How does a small helical protein hold on to exposed strands, where greasy side chains lie among polar and charged ones? It has to cover the hydrocarbon without stranding the groups that need water or a partner. This is the problem posed by our target, a TsaA-like domain-containing protein from Methanocorpusculum.

The target sequence is: MAELCMNCVPIGFVSSPFKTREDAPKQGRHTDELSIITLEPAYQEAAEGLCIGDDLFVFCWFDRSDRTVLKSRRPGEEQKPPRGIFSNRSPNRPNPIALTLVKLVNIEGSILTVQGLEALDQTPVVDIKPYSEGIDTPRNG

The starting 82-residue minibinder is: PTPQELIRKYLRQADGFSGGFLPYFPVGKVLVRKVAALGDPEATRRAARRMVERFRERHPDDPAAAEELRRRLEALAARLLQ

A model of the two together, with the target as the first chain:
């Protein structure tokens, strides 16, 4: 029986001042530091329609993560048992996809400048989606 | 924020990247747009000039890139100020 693998290719790469996790802000939404996403040429057309001021979800592959982790403690819960990793946002997880909400502050061709991304320099980007309040707002009640 | 505070902030951020002249282009454009939104034409032109001067200080071996940065930031400033 063949092992099932899903192919996921980088659509671009991050340039940022953050070289190690110690350099990165703890929560990207709370930083005004800029990062640059350079799209591969094959995907430049997919950026058509993005506008300065857009809120975007950026999906990064955190290639330096520990992929064996299935349970971890949430920050602030050091006195509790670890939880299943799907209830945490840690990048140490089976598929180390990091989801970050960012603000698009400049776009020129294949070069997107965003505010609020906490990815290290050279981190692969696997997808970008717009934030949509009608879709992404949690249900009431 | 004042124009000088914005200039200082974005010069620091551009310096923080490790890639040649690439960061100075988009970071410089963000700076020029933010200063232009304050409604100060001289400060807007100064923001463009200061980013180019910083690039020349940090990358003196690439005068062609510095001239290209100058052209693009001055063109943006001119467009925003018309």

Every structure and binding effect here comes from prediction rather than measurement. Each variant is built on, and compared with, the best design so far, called the template. All mutations are in the binder, and target residues are marked as such.

## Positions 18 and 30

Loop residue S18 hydrogen-bonds to target K19 and D121, while V30, in helix 2, rests on target L34 and V105. Would S18F with V30D tighten or loosen the grip?

Loosen it greatly, the prediction says, and no reliable complex emerges. Phenylalanine cannot replace serine's hydrogen bonds, and aspartate brings charge to a greasy patch, so either could be responsible.

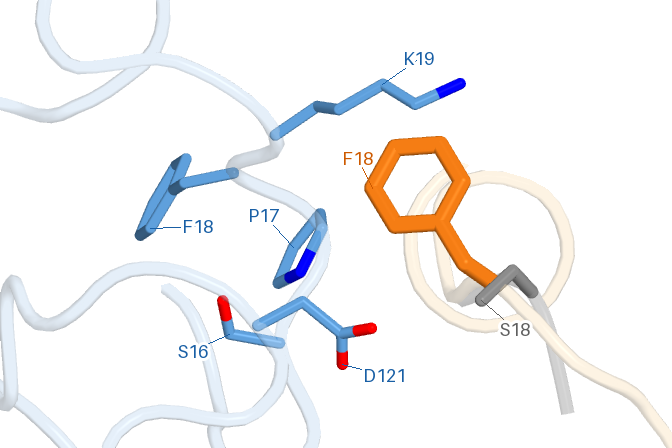
S18F is shown near target K19 and D121, with the old side chain gray, the new one orange and target residues blue. Only one of the repeated predictions is pictured each time, with dashes for its possible hydrogen bonds; a bond that most other predictions lack is treated as absent in the text.

## Positions 13, 26 and 79

Q13, in helix 1, touches target E33 and hydrogen-bonds to the backbone of target D32 and L34. P26, in helix 2, meets target I36; R79 has no steady partner. Is Q13M, P26Q and R79E an affinity-enhancing, affinity-reducing or neutral combination?

Affinity-enhancing, as modelled, and it becomes the template. M13 gives up the hydrogen bonds and lies against target E33 and L34. Q26 covers target I36 and I111 and hydrogen-bonds to target N106 and T113, while binder L22 now reaches target I36. Glutamine's carbon stem and polar tip plausibly suit this mixed surface, though the credit is shared.

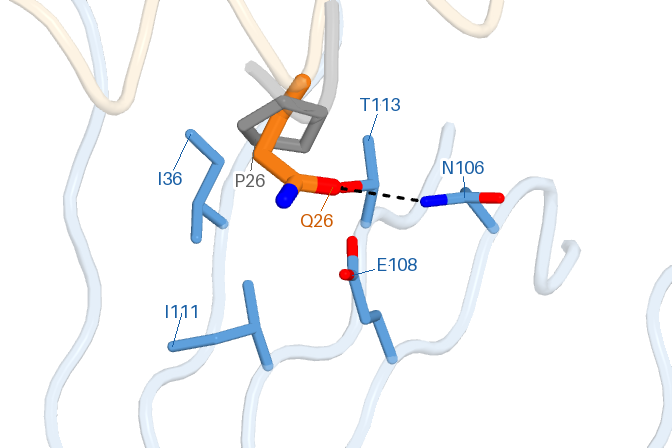
P26Q is shown with target I36, N106, I111 and T113.

## Positions 9, 17 and 22

K9 forms a salt bridge with target D32. Loop residue F17 spreads over target S15, S16, P17, S35 and I36, and L22 also touches that isoleucine. Do K9H, F17M and L22Y compromise binding?

Yes, severely, by prediction, leaving no trustworthy pose. Losing a dependable positive charge, losing a flat ring or crowding position 22 could each contribute.

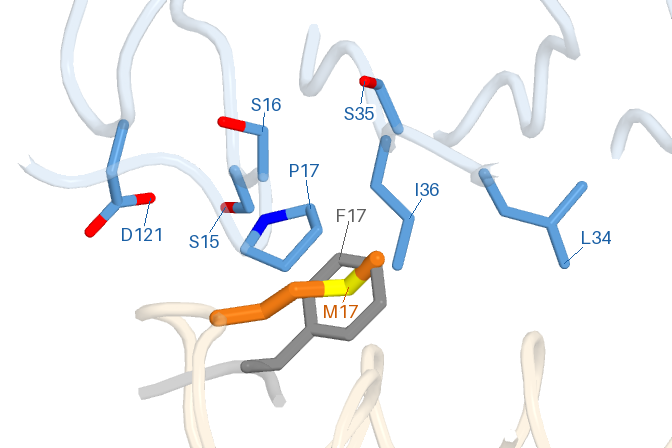
F17M is shown with target S15, S16, P17 and I36.

## Positions 27 and 30

Both V27 and V30 lean on target L34, and V30 also reaches target V105. Do V27A and V30L weaken or strengthen the hold?

They are predicted to weaken it sharply, with no dependable placement of the binder. Both replacements are nonpolar, so shape probably matters: alanine may leave a gap, or leucine may need too much room.

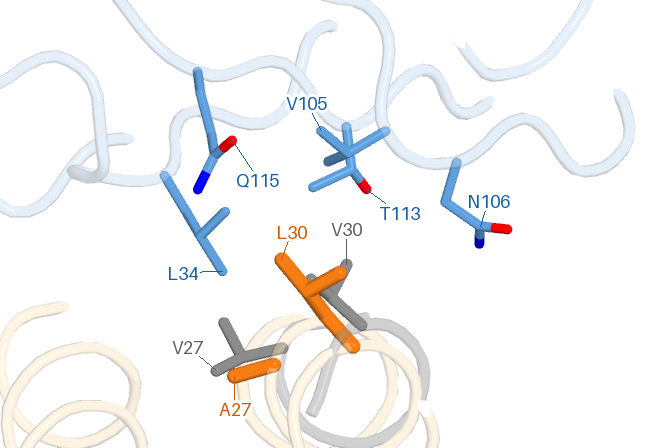
V27A and V30L are shown near target L34 and V105.

## Positions 17, 29 and 33

F17 covers the target around P17. On helix 2, K29 pairs with target E108 and R33 hydrogen-bonds to target N106. Would F17Y, K29F and R33N make the grip tighter or looser?

Looser, in the model. Y17 gains a hydrogen bond to the target L34 backbone but leaves target S35. F29 touches target N106, N33 has no lasting contact, and binder L22 slips off target I36. The new contacts apparently do not repay those lost.

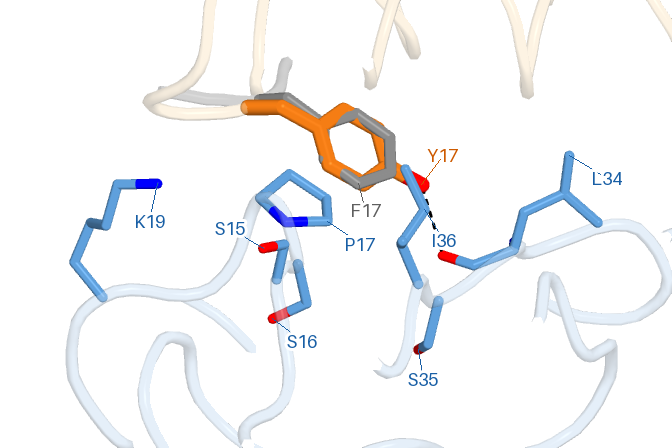
F17Y is shown with target P17, L34, S35 and I36.

## Positions 17, 26 and 29

Recall F17 over target P17, Q26 bonded to target N106 and T113, and K29 paired with target E108. How would you classify F17Y, Q26R and K29M together?

Strongly affinity-reducing, as computed, with no convincing complex. A salt bridge is removed, and arginine, longer than glutamine and unable to accept hydrogen bonds with its side chain, may fit poorly.

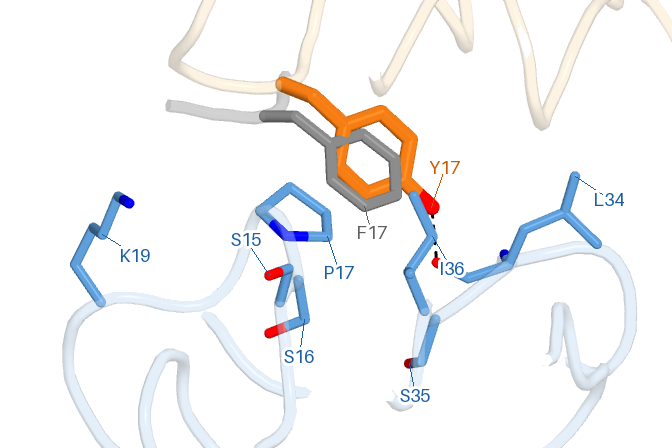
F17Y is shown beside target S15, S16, P17 and I36.

## Positions 9, 10 and 17

In helix 1, K9 pairs with target D32 and Y10 rests on target L34; F17 covers the neighbouring patch. Does binding suffer with K9E, Y10W and F17V?

Yes, the predicted loss is large, and the binder finds no clear seat. Glutamate would face a like charge, tryptophan adds bulk, and valine covers less than a ring, but these effects cannot be separated.

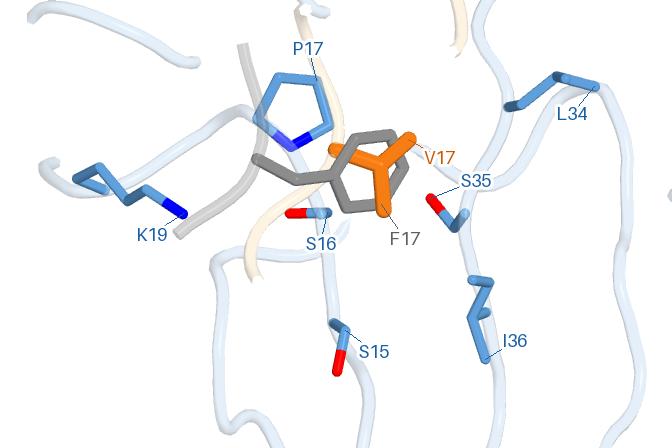
F17V is shown with target S16, P17, S35 and I36.

## Positions 26 and 30

Q26 spans target I36, I111, N106 and T113, one helical turn from V30 on target L34 and V105. Is the hold stronger or weaker with Q26R and V30I?

Much weaker, we predict, and the pose is uncertain. Both side chains grow, which suggests that this helix face has little spare room.

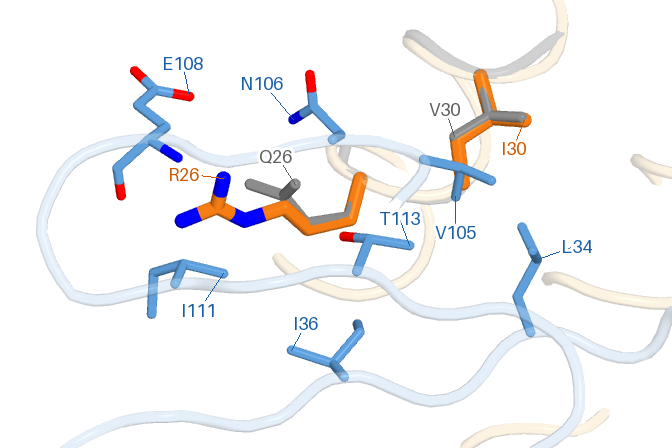
Q26R and V30I, laid onto the template's pose, are shown with target L34, I36, V105 and N106.

## Positions 29 and 32

K29 makes its salt bridge to target E108, while V32, also in helix 2, has no steady target contact. Would K29I and V32I tighten or loosen the grip?

Tighten it greatly, by prediction, and both enter the template. Yet I29 only grazes target N106 and E108, and I32 has no regular partner. The contacts do not explain the gain, though this salt bridge is evidently dispensable.

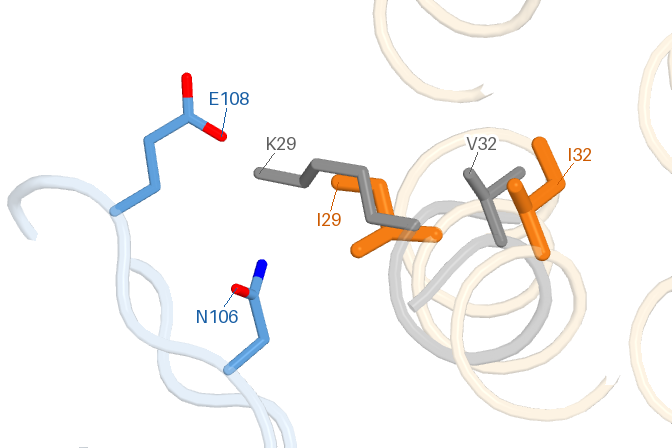
K29I and V32I are shown with target N106 and E108.

## Positions 17 and 22

F17 still covers its patch, and L22, in helix 2, now touches target I36 and I111. Are F17M and L22M together enhancing, reducing or neutral for affinity?

Reducing, in the calculation. M17 picks up target L34 but loses target S15 and S35. M22 keeps leucine's partners, and binder F25 settles against target E108. Flexible methionines may fill these spaces less firmly than the originals.

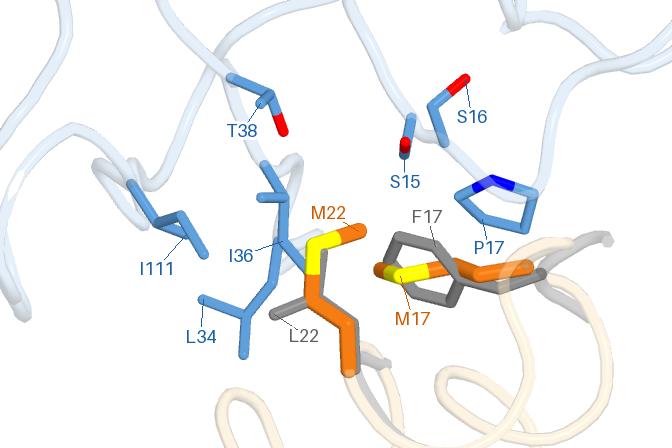
F17M and L22M are shown with target P17, L34, I36 and I111.

## Positions 13 and 26

M13 lies against target E33 and L34, and Q26 bridges the target's isoleucines and polar side chains. Do M13F and Q26S compromise binding?

Yes, heavily, as modelled. F13 adds contact with target D32, but S26 keeps only target I36, and binder F17 loses target S35. Serine is polar, yet seems too short to make glutamine's hydrogen bonds.

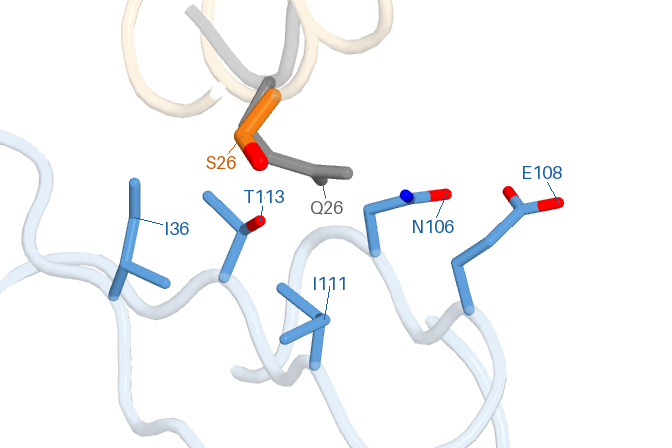
Q26S is shown with target I36, N106, I111 and T113.

## Positions 2 and 25

T2, in the opening loop, has no steady partner, and F25, in helix 2, merely brushes target E108. Do T2S and F25K weaken or strengthen the hold?

They strengthen it, the model says, and both join the template. S2 remains uninvolved, K25 forms a salt bridge with target E108, and binder Q26 nestles against target T113. Offering that carboxylate a positive charge is the likeliest explanation, though it is not tested alone.

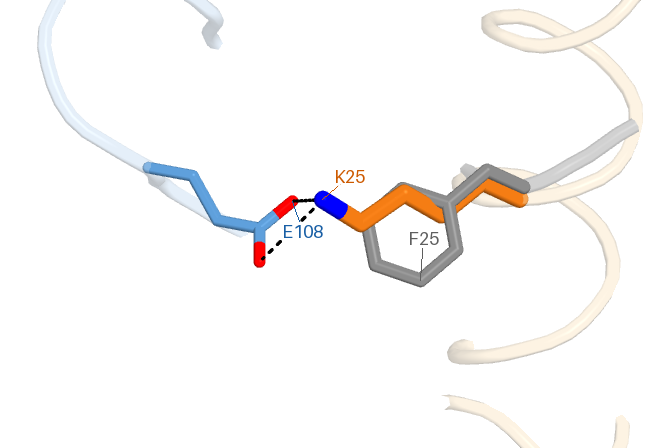
F25K is shown with target E108.

## Positions 15 and 26

D15, in helix 1, makes no lasting target contact. Q26 now hydrogen-bonds to target N106, E108 and T113 while covering target I36 and I111. Would D15E and Q26A leave the grip tighter or looser?

Looser, by prediction. E15 finds no partner, and A26 touches only target I36, which binder P23 also reaches. As with serine, the lost hydrogen bonds and coverage are the probable cost.

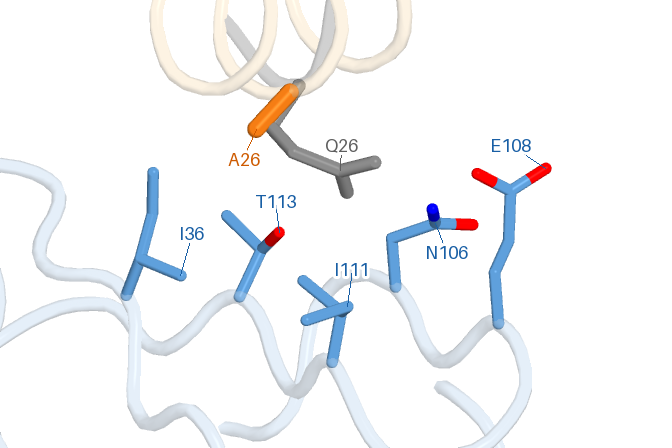
Q26A is shown with target I36, N106, E108 and T113.

## Positions 18, 22 and 30

S18 bonds to target K19 and D121, L22 meets target I36 and I111, and V30 meets target L34 and V105. How would you classify S18W, L22Y and V30M?

Strongly affinity-reducing, as computed, without a credible bound arrangement. Every replacement is larger, so crowding is plausible, and serine's hydroxyl is gone too.

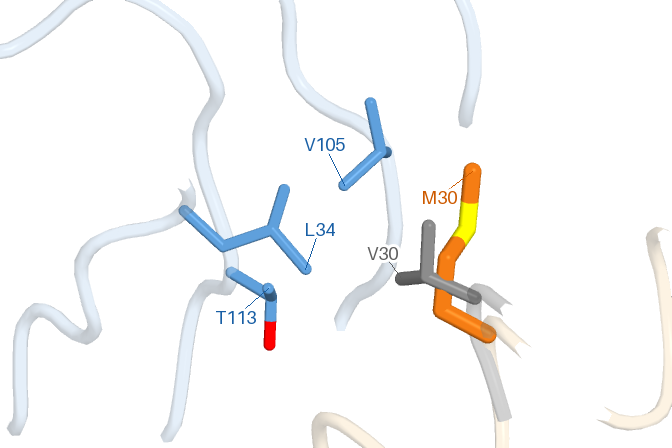
V30M is shown with target L34, V105 and T113.

## Positions 10, 18 and 29

Y10 rests on target L34, S18 links target K19 and D121, and I29 skims target N106 and E108. Is binding compromised by Y10F, S18N and I29A?

Yes, it is predicted to weaken. F10 and A29 contact much as before, but N18 scarcely reaches serine's partners. Binder R33 trades a hydrogen bond to the target V105 backbone for contact with target I52. Polarity alone seems insufficient at position 18.

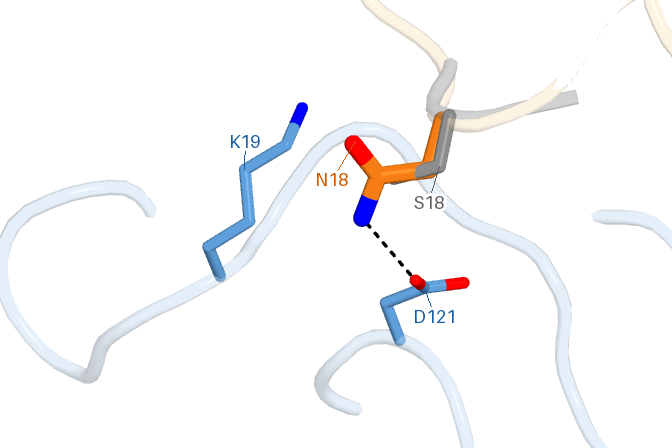
S18N is shown with target K19 and D121.

## Positions 17, 22 and 29

F17 and L22 share target I36, while I29 sits lightly by target N106 and E108. Do F17H, L22M and I29M weaken or strengthen the hold?

Weaken it, the model says. H17 hydrogen-bonds to target S15 and the target L34 backbone but leaves target S35. M22 keeps its partners, and M29 presses closer to target N106 and E108. Meanwhile binder Q26 loosens against target T113, and binder R33 loses its backbone bond. As with tyrosine, new hydrogen bonds at position 17 do not appear to offset the losses.

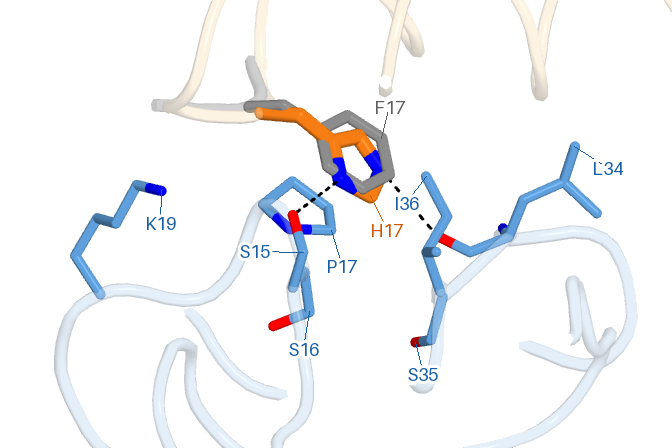
F17H is shown with target S15, P17, L34 and I36.

## What does this target want?

The best design carries T2S, Q13M, F25K, P26Q, K29I, V32I and R79E. It is predicted to bind far better than the start, with a confidently modelled interface.

Its sequence is: PSPQELIRKYLRMADGFSGGFLPYKQVGIVLIRKVAALGDPEATRRAARRMVERFRERHPDDPAAAEELRRRLEALAAELLQ

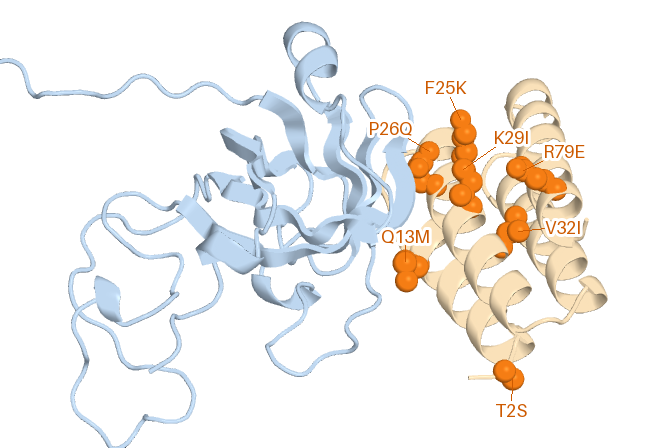
The final complex shows the target in pale blue, the binder in pale orange and the changed side chains as orange spheres.

The predictions favor close-fitting nonpolar cover for target P17, L34, I36, V105 and I111, supplied by binder Y10, M13, F17, L22 and V30. At position 26 they favor glutamine, which covers hydrocarbon while hydrogen-bonding to target N106, E108 and T113. Around this core, small polar S18 serves target K19 and D121, R33 bonds to target V105 and N106, K9 pairs with target D32, and K25 and R72 pair with target E108. Isoleucines at 29 and 32 are favored together, for unclear reasons.

The predictions discourage replacing F17 or S18, shortening Q26 or making it arginine, and adding bulk at 22 or bulk or charge at 30. Since mutations always come in groups, each single-position preference remains an inference.